User: What chemical problem does a nanobody face on this rubredoxin from Sutterella? The sequence may be just one domain of the protein.

Target: MNDNEVSDDVLPTSLSGSDVSDGLDRLMRARITPEMHMQCKVCWFVYDPEEGLPEFGIEPGTPFNDLPEDWTCPECGHPKASFIPAEGF

Starting nanobody: QVQLQESGGGLVQAGGSLRLSCAASAAGITFNNMGWYRQAPGKERAAAAAAFRNGDTYAADSVKGRFTISRDNAKNTVYLQMNSLKPEDTAVYYCAALTASRPLKKYWGQGTQVTVSS

Predicted complex (target, then binder):
């Protein structure tokens, strides 16, 4: 019978907050407003909701939170999670 | 004309500290972001830390708690205090500055080598 320990990678990874705690932080940051500029932390590309990205099918006025979950930075290809609020605009 | 002048790079042993400085000579230009990118051997250039005009800062996860960015808007100068340096921090560090208004333009320094030996 296989009642030995659950692998260490399950407990430490979950308890160190890879999913739940980080998910709550991202949900708290879900106060991103519809007009908020968002900036790729890797290449500093700025997504401006007012402009959208019409060449990629993203109409002007599209809030960052409405971008597809698999959307990536058009300049460097990093995922949506790599973006932070671009304060000071 | 915008010129970014970096200083403070060099060779340091692991666990050591360095302080980078970057002064922008840019009459009449206001920057939203000023900060530092780094490019390690074989990797693409990536943001290490940024200071926004409003006082907010960002630091990459790999350097949080070890690097502190600060900014003097009157001097158009940004500083990066690098503590607890590790060999994986070895990279060319580029100062960068992004204009505060459209058209958005990013200016780059020539880069300064930071080498962390064990």
């Amino acid at each position: 019978m296989n009642d030995n320990e659950v692998s260490d990678d399950v407990l430490p990874t979950s308890l160190s907050g890879s999913d739940v705690s980080d998910g709550l932080d991202r949900l708290m940051r879900a106060r991103i407003t519809p007009e908020m500029h968002m900036q790729c932390k890797v290449c500093w590309f700025v997504y401006d909701p007012e402009e959208g990205l019409p060449e990629f099918g993203i109409e002007p006025g599209t809030p960052f939170n409405d971008l597809p979950e698999d959307w990536t930075c058009p300049e460097c290809g990093h995922p949506k999670a790599s973006f932070i609020p671009a304060e000071g605009f | 004309q915008v010129q970014l002048q970096e200083s403070g790079g060099g060779l340091v042993q692991a666990g050591g500290s360095l302080r980078l400085s970057c002064a922008a000579s840019a009459a009449g230009i206001t920057f939203n972001n000023m900060g530092w990118y780094r490019q390690a051997p074989g990797k693409e250039r990536a943001a290490a830390a940024a200071a926004f005009r409003n006082g907010d800062t960002y630091a990459a996860d790999s350097v949080k708690g070890r690097f502190t960015i600060s900014r003097d808007n009157a001097k158009n100068t940004v500083y990066l205090q690098m503590n607890s340096l590790k060999p994986e921090d070895t990279a060319v560090y580029y100062c960068a500055a992004l204009t505060a208004s459209r058209p958005l333009k990013k200016y780059w320094g020539q880069g300064t080598q930071v080498t962390v030996s064990s």

Model: The site mixes oily and charged side chains across strands and loops, so a binder has to cover the former without stranding the latter away from water. Every structure and outcome here is computed, and no binder has been made or tested. Numbering runs sequentially along each chain, without an antibody scheme. The starting design has no reliable predicted placement on the target.

User: The first step puts proline in place of the binder's Asn33, in CDR1. Would that outcompete the starting design?

Model: Yes, it is predicted to. The binder now settles into a defined position, with Pro33 against the target's Trp44. Proline stiffens the backbone and offers a nonpolar ring, and either could help beside a tryptophan. This becomes the best design so far.

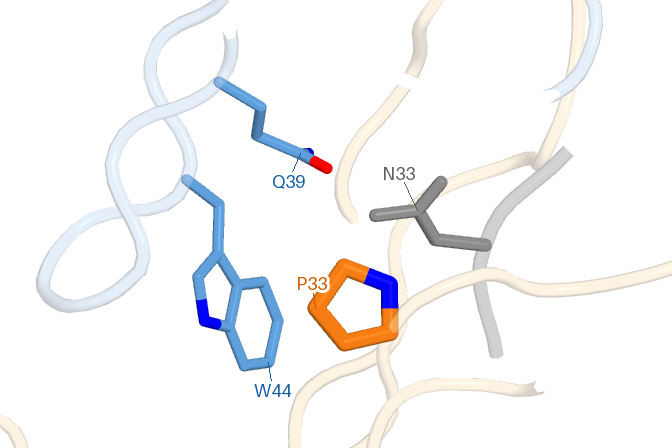
Proline in place of Asn33 near the target's Gln39 and Trp44, with the old side chain gray, the new one orange and target residues blue. The close-ups each come from a single predicted structure, whose polar contacts are dashed; a bond that most other predictions lack is treated as absent in the text.

User: How does glycine in place of Phe52, in CDR2, fare against that design?

Model: It fares far worse in the predictions. The phenyl ring lies against the target's Lys41 and Ile84, and without it the binding position becomes uncertain. Glycine probably leaves those hydrocarbon surfaces uncovered. Phe52 stays.

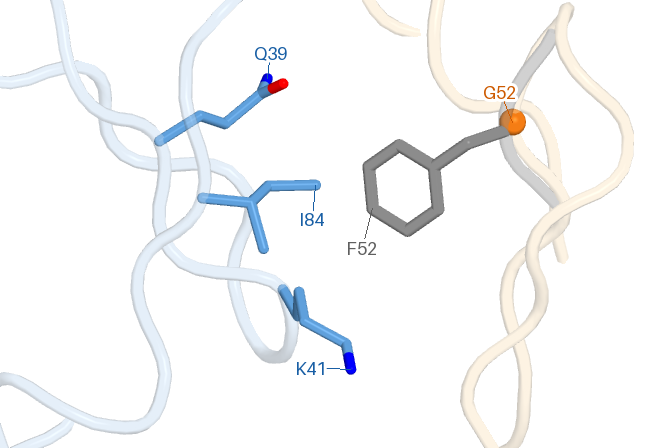
Glycine in place of Phe52, overlaid on the earlier pose, with the target's Gln39, Lys41 and Ile84.

User: With leucine in place of Tyr58, also in CDR2, is binding stronger or weaker?

Model: Much weaker, as modelled. Tyr58 rests on the target's Lys41 and Val42, while the leucine variant has no dependable placement. Leucine is hydrophobic too, but may lack the reach or flat face needed there. Tyr58 is kept.

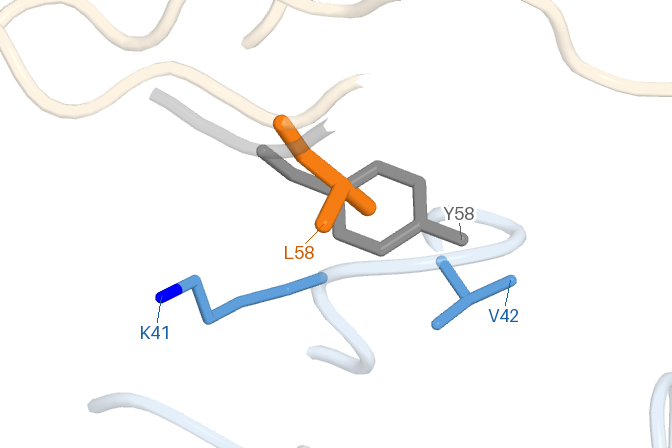
Leucine in place of Tyr58, with the target's Lys41 and Val42.

User: I need something at least as good as the best design so far. Does threonine in place of Leu98, in CDR3, clear that bar?

Model: No, it is expected to fall far short. Leu98 presses against the target's Trp44, and with threonine no clear binding position emerges. A shorter, more polar side chain probably covers the indole poorly, so leucine remains.

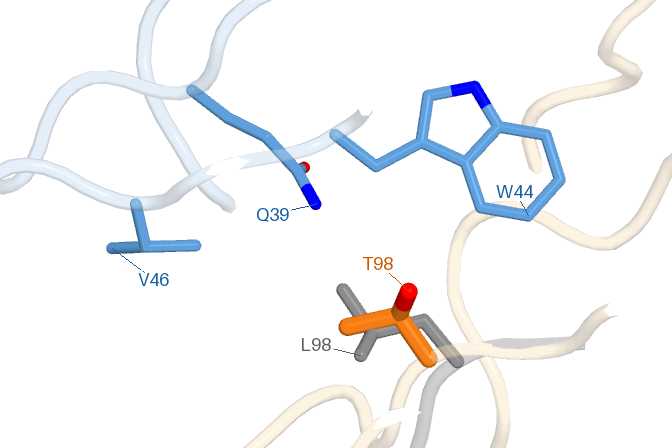
Threonine in place of Leu98, with the target's Gln39, Trp44 and Val46.

User: Would tyrosine in place of Leu98, with tryptophan in place of Lys106, win out?

Model: No, it would lose heavily by prediction. Both original CDR3 residues lie against the target's Trp44, and Lys106 also hydrogen-bonds to the target's Cys43 backbone. The variant cannot be placed reliably. The rings may crowd this spot, though neither can be blamed alone, and both are dropped.

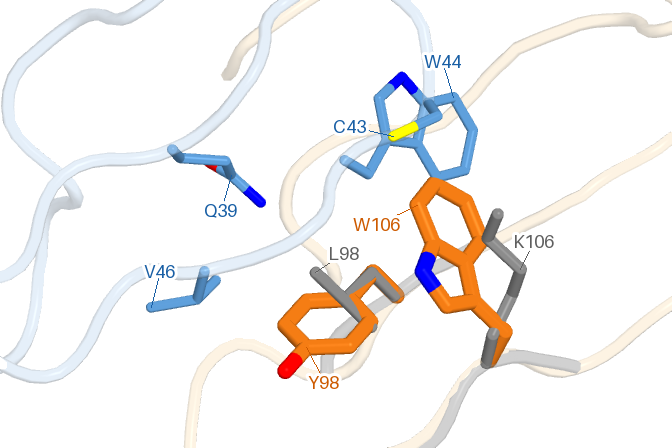
Tyrosine in place of Leu98 and tryptophan in place of Lys106, overlaid on the earlier pose, with the target's Gln39, Cys43, Trp44 and Val46.

User: How does tryptophan in place of Met34, with phenylalanine in place of Leu104, compare?

Model: It is predicted to fare worse. Met34 in CDR1 only grazes the target's Trp44, while Leu104 in CDR3 sits against the target's Val46 and Phe89. The variant's position is uncertain, and either larger side chain could be responsible. Neither is kept.

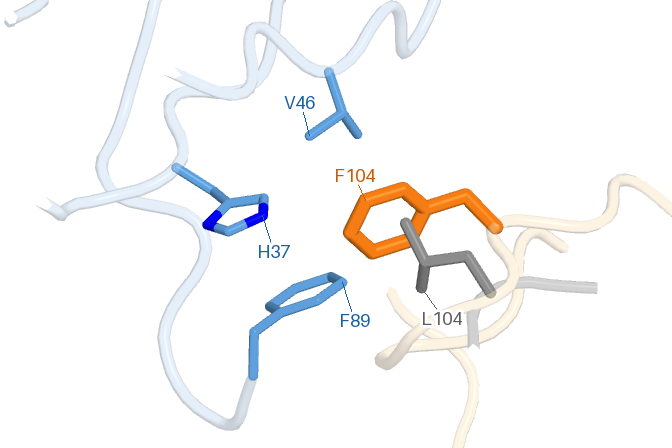
Phenylalanine in place of Leu104, with the target's His37, Val46 and Phe89.

User: Take serine in place of Asn54 and tyrosine in place of Arg102. Stronger or weaker?

Model: Stronger, as computed. In CDR3, Arg102 hydrogen-bonds to the target's His37, forms a salt bridge with Asp48 and touches Phe89. Tyr102 trades the salt bridge for a hydrogen bond, keeps the other contacts and also leans on His37, so its ring plausibly suits these aromatic neighbours. In CDR2, Asn54 brushes the target's Glu87, and Ser54 brushes Ile84 as well.

Elsewhere, the binder's Asn32 backbone gains a hydrogen bond to the target's Gln39, its Phe52 reaches Gln39 too, and its Asp56 meets Ile84. The credit cannot be divided, and both changes join the best design so far.

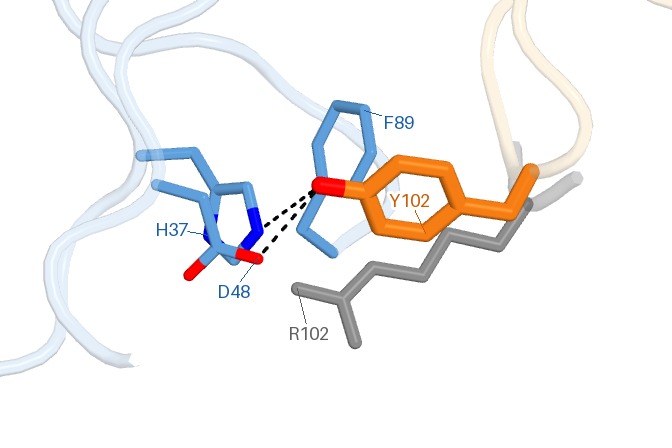
Tyrosine in place of Arg102, with the target's His37, Asp48 and Phe89.

User: Does asparagine in place of Phe52, with phenylalanine in place of Tyr58, at least match that design?

Model: No, its predicted binding falls far short. The original rings flank the target's Lys41, and the variant has no settled position. Losing the ring at 52 may be enough, so this says little about Tyr58's hydroxyl. Both changes are discarded.

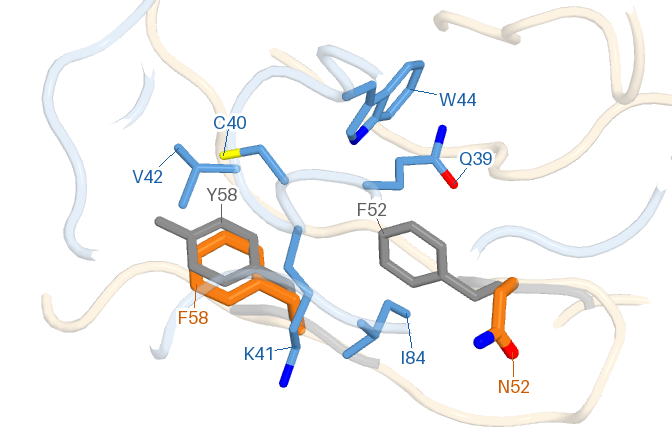
Asparagine in place of Phe52 and phenylalanine in place of Tyr58, overlaid on the earlier pose, with the target's Gln39, Lys41, Val42 and Ile84.

User: Would serine in place of Phe52, with leucine in place of Ala100, come out ahead?

Model: No, it is expected to trail badly. Ala100 in CDR3 only skims the target's Glu87, Gly88 and Phe89, whereas Phe52 covers Gln39, Lys41 and Ile84. The placement turns unreliable, perhaps because serine is too small, though leucine's share is unknown. Neither carries forward.

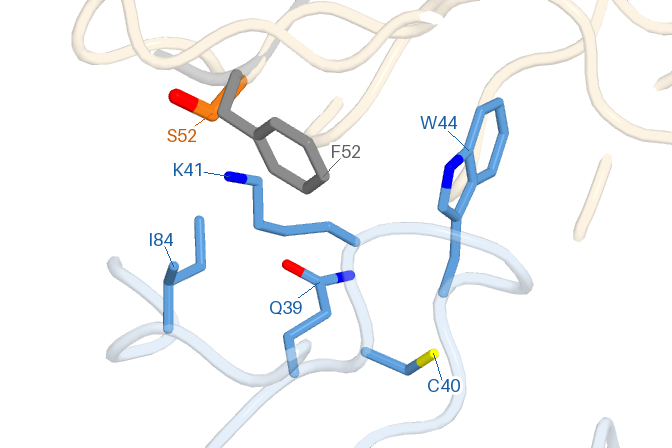
Serine in place of Phe52, overlaid on the earlier pose, with the target's Gln39, Lys41 and Ile84.

User: How does tryptophan in place of Gly35, with glutamate in place of Lys106, fare?

Model: Far worse, the predictions say. Gly35 in CDR1 just reaches the target's Trp44, and Lys106 bonds to the target's Cys43 backbone. The variant lacks a clear position. Tryptophan may not fit, and glutamate cannot donate a hydrogen bond as lysine does. Either could explain the loss, and both are rejected.

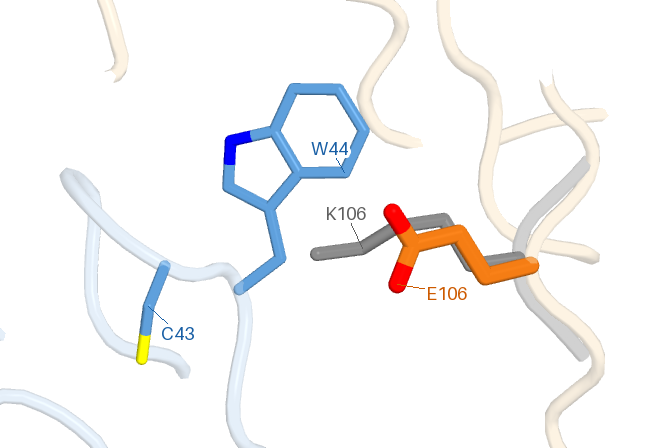
Glutamate in place of Lys106, overlaid on the earlier pose, with the target's Cys43 and Trp44.

User: Is binding stronger or weaker with leucine in place of Phe52?

Model: Much weaker, by prediction. Phenylalanine's contacts with the target's Gln39, Lys41 and Ile84 give way to an uncertain placement. Hydrophobicity alone seems insufficient here, which points to a need for a broad, flat ring. Leucine is set aside.

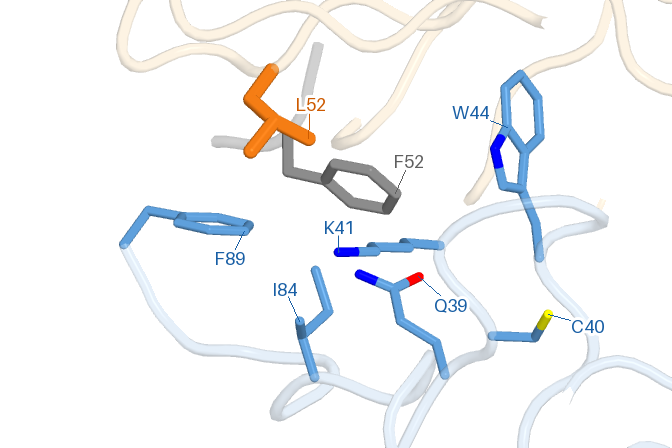
Leucine in place of Phe52, with the target's Gln39, Lys41, Ile84 and Phe89.

User: Does tryptophan in place of Pro33, with proline in place of Gly35, meet the standard of the best design so far?

Model: No, it is modelled as far below it. Pro33 sits against the target's Trp44 with Gly35 at its edge, and the variant finds no trustworthy position. Bulk at 33 or a distorted backbone at 35 could be the cause. The originals remain.

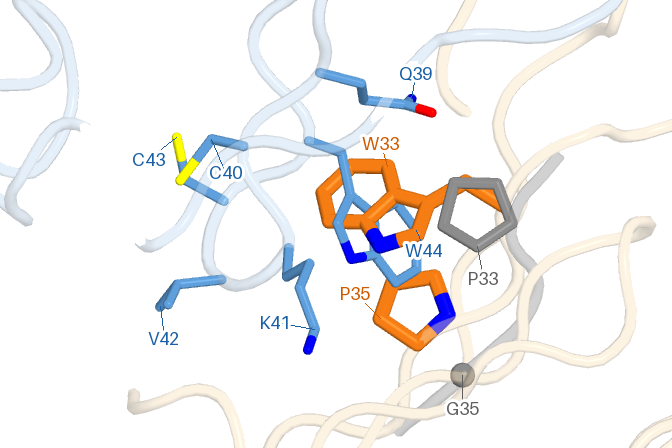
Tryptophan in place of Pro33 and proline in place of Gly35, overlaid on the earlier pose, with the target's Gln39, Cys43 and Trp44.

User: Would arginine in place of Phe52 compete better for the target?

Model: No, it is predicted to lose by a wide margin. The phenyl ring spans the target's Gln39, Lys41 and Ile84, while the arginine variant has no firm placement. Arginine is large, but flexible and positively charged, probably a poor match beside Lys41. It is not adopted.

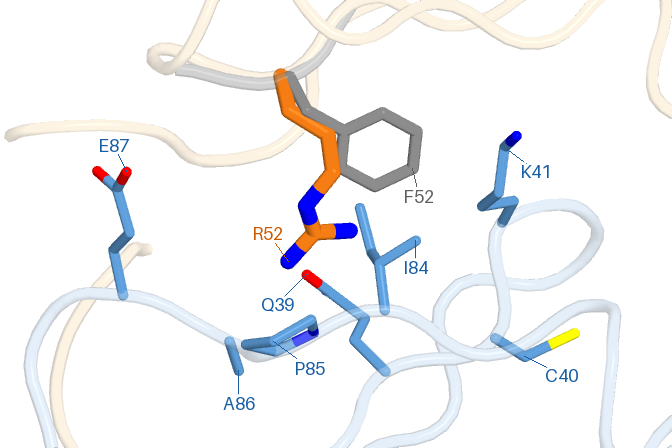
Arginine in place of Phe52, overlaid on the earlier pose, with the target's Gln39, Lys41, Ile84 and Glu87.

User: How does proline in place of Arg53, in CDR2, perform?

Model: Far worse, as computed. Arg53 forms a salt bridge with the target's Glu87, and with proline the position becomes doubtful. Proline removes the charge and restricts the backbone, and either may matter. Arg53 stays.

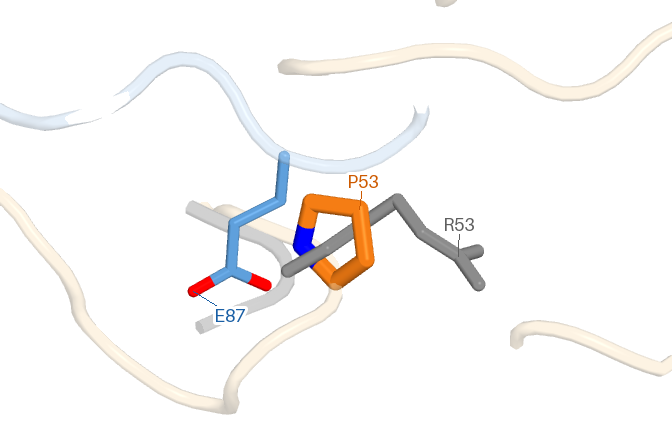
Proline in place of Arg53, with the target's Glu87.

User: And valine in place of Gly35: stronger or weaker?

Model: Much weaker in the model. Glycine's contact with the target's Trp44 is faint, yet the valine variant cannot be placed with confidence. That contact alone doesn't explain the loss, but every substitution tried here fits a lack of room for a side chain. Glycine is retained.

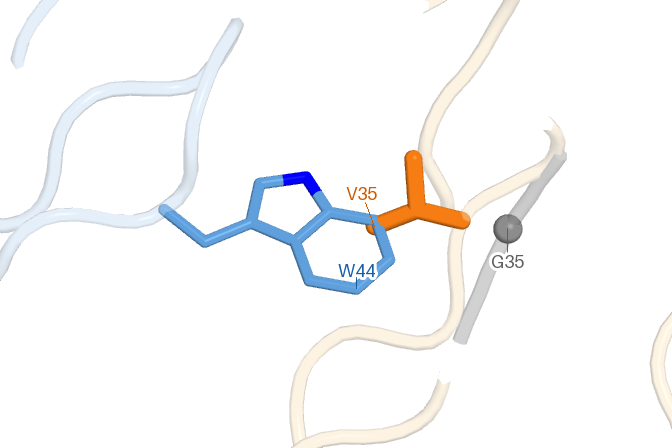
Valine in place of Gly35, overlaid on the earlier pose, with the target's Trp44.

User: Does tryptophan in place of Phe52 equal the best design so far?

Model: Yes, and it is predicted to surpass it by far. Trp52 still rests on the target's Lys41 and Ile84, extends to Glu87, and hydrogen-bonds to Gln39, which phenylalanine merely touches. The indole's wider face and NH donor plausibly suit this partly polar patch.

The binder's Asn32 and Ser54 also gain hydrogen bonds to Glu87. In exchange, the Asn32 backbone loses its bond to Gln39, Tyr102 loses its bond to Asp48, and Asp56 leaves Ile84 and lies near the like-charged Glu87. The change is kept.

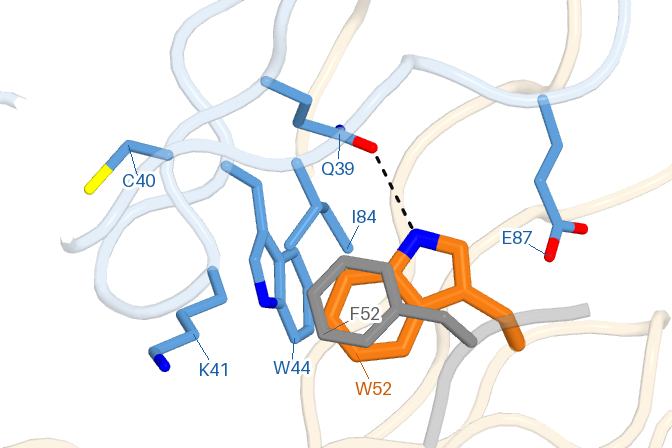
Tryptophan in place of Phe52, with the target's Gln39, Lys41, Ile84 and Glu87.

User: Which design is best overall, and what does this target want?

Model: The best carries Pro33, Trp52, Ser54 and Tyr102. It is predicted to bind far better than the start, with a confidently modelled interface.

Final nanobody: QVQLQESGGGLVQAGGSLRLSCAASAAGITFNPMGWYRQAPGKERAAAAAAWRSGDTYAADSVKGRFTISRDNAKNTVYLQMNSLKPEDTAVYYCAALTASYPLKKYWGQGTQVTVSS

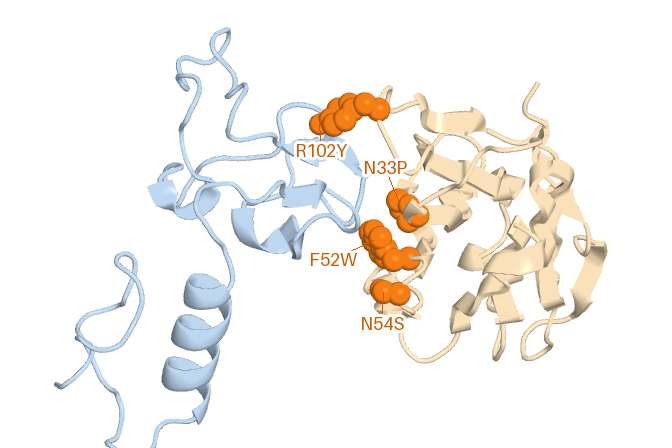
The whole final complex, with the target pale blue, the binder pale orange and side chains that differ from the start as orange spheres.

The predictions favor a close-fitting, largely nonpolar surround for the target's Trp44: the binder's Pro33, Ala50, Ala96, Leu98 and Lys106's chain, with glycine at 35. Lys106 and the framework's Tyr37 add hydrogen bonds to the target's backbone at Cys43 and Val42, respectively.

They also favor aromatic rings around the target's Lys41, with tryptophan at binder position 52 and tyrosine at 58. The binder's Tyr102 and Leu104 cover the target's Phe89, while donors at 32 and 54 serve its Glu87, though none of these is tested alone.

They argue against nonaromatic residues at 52, leucine at 58, threonine at 98, proline at 53 and added bulk crowding the target's Trp44.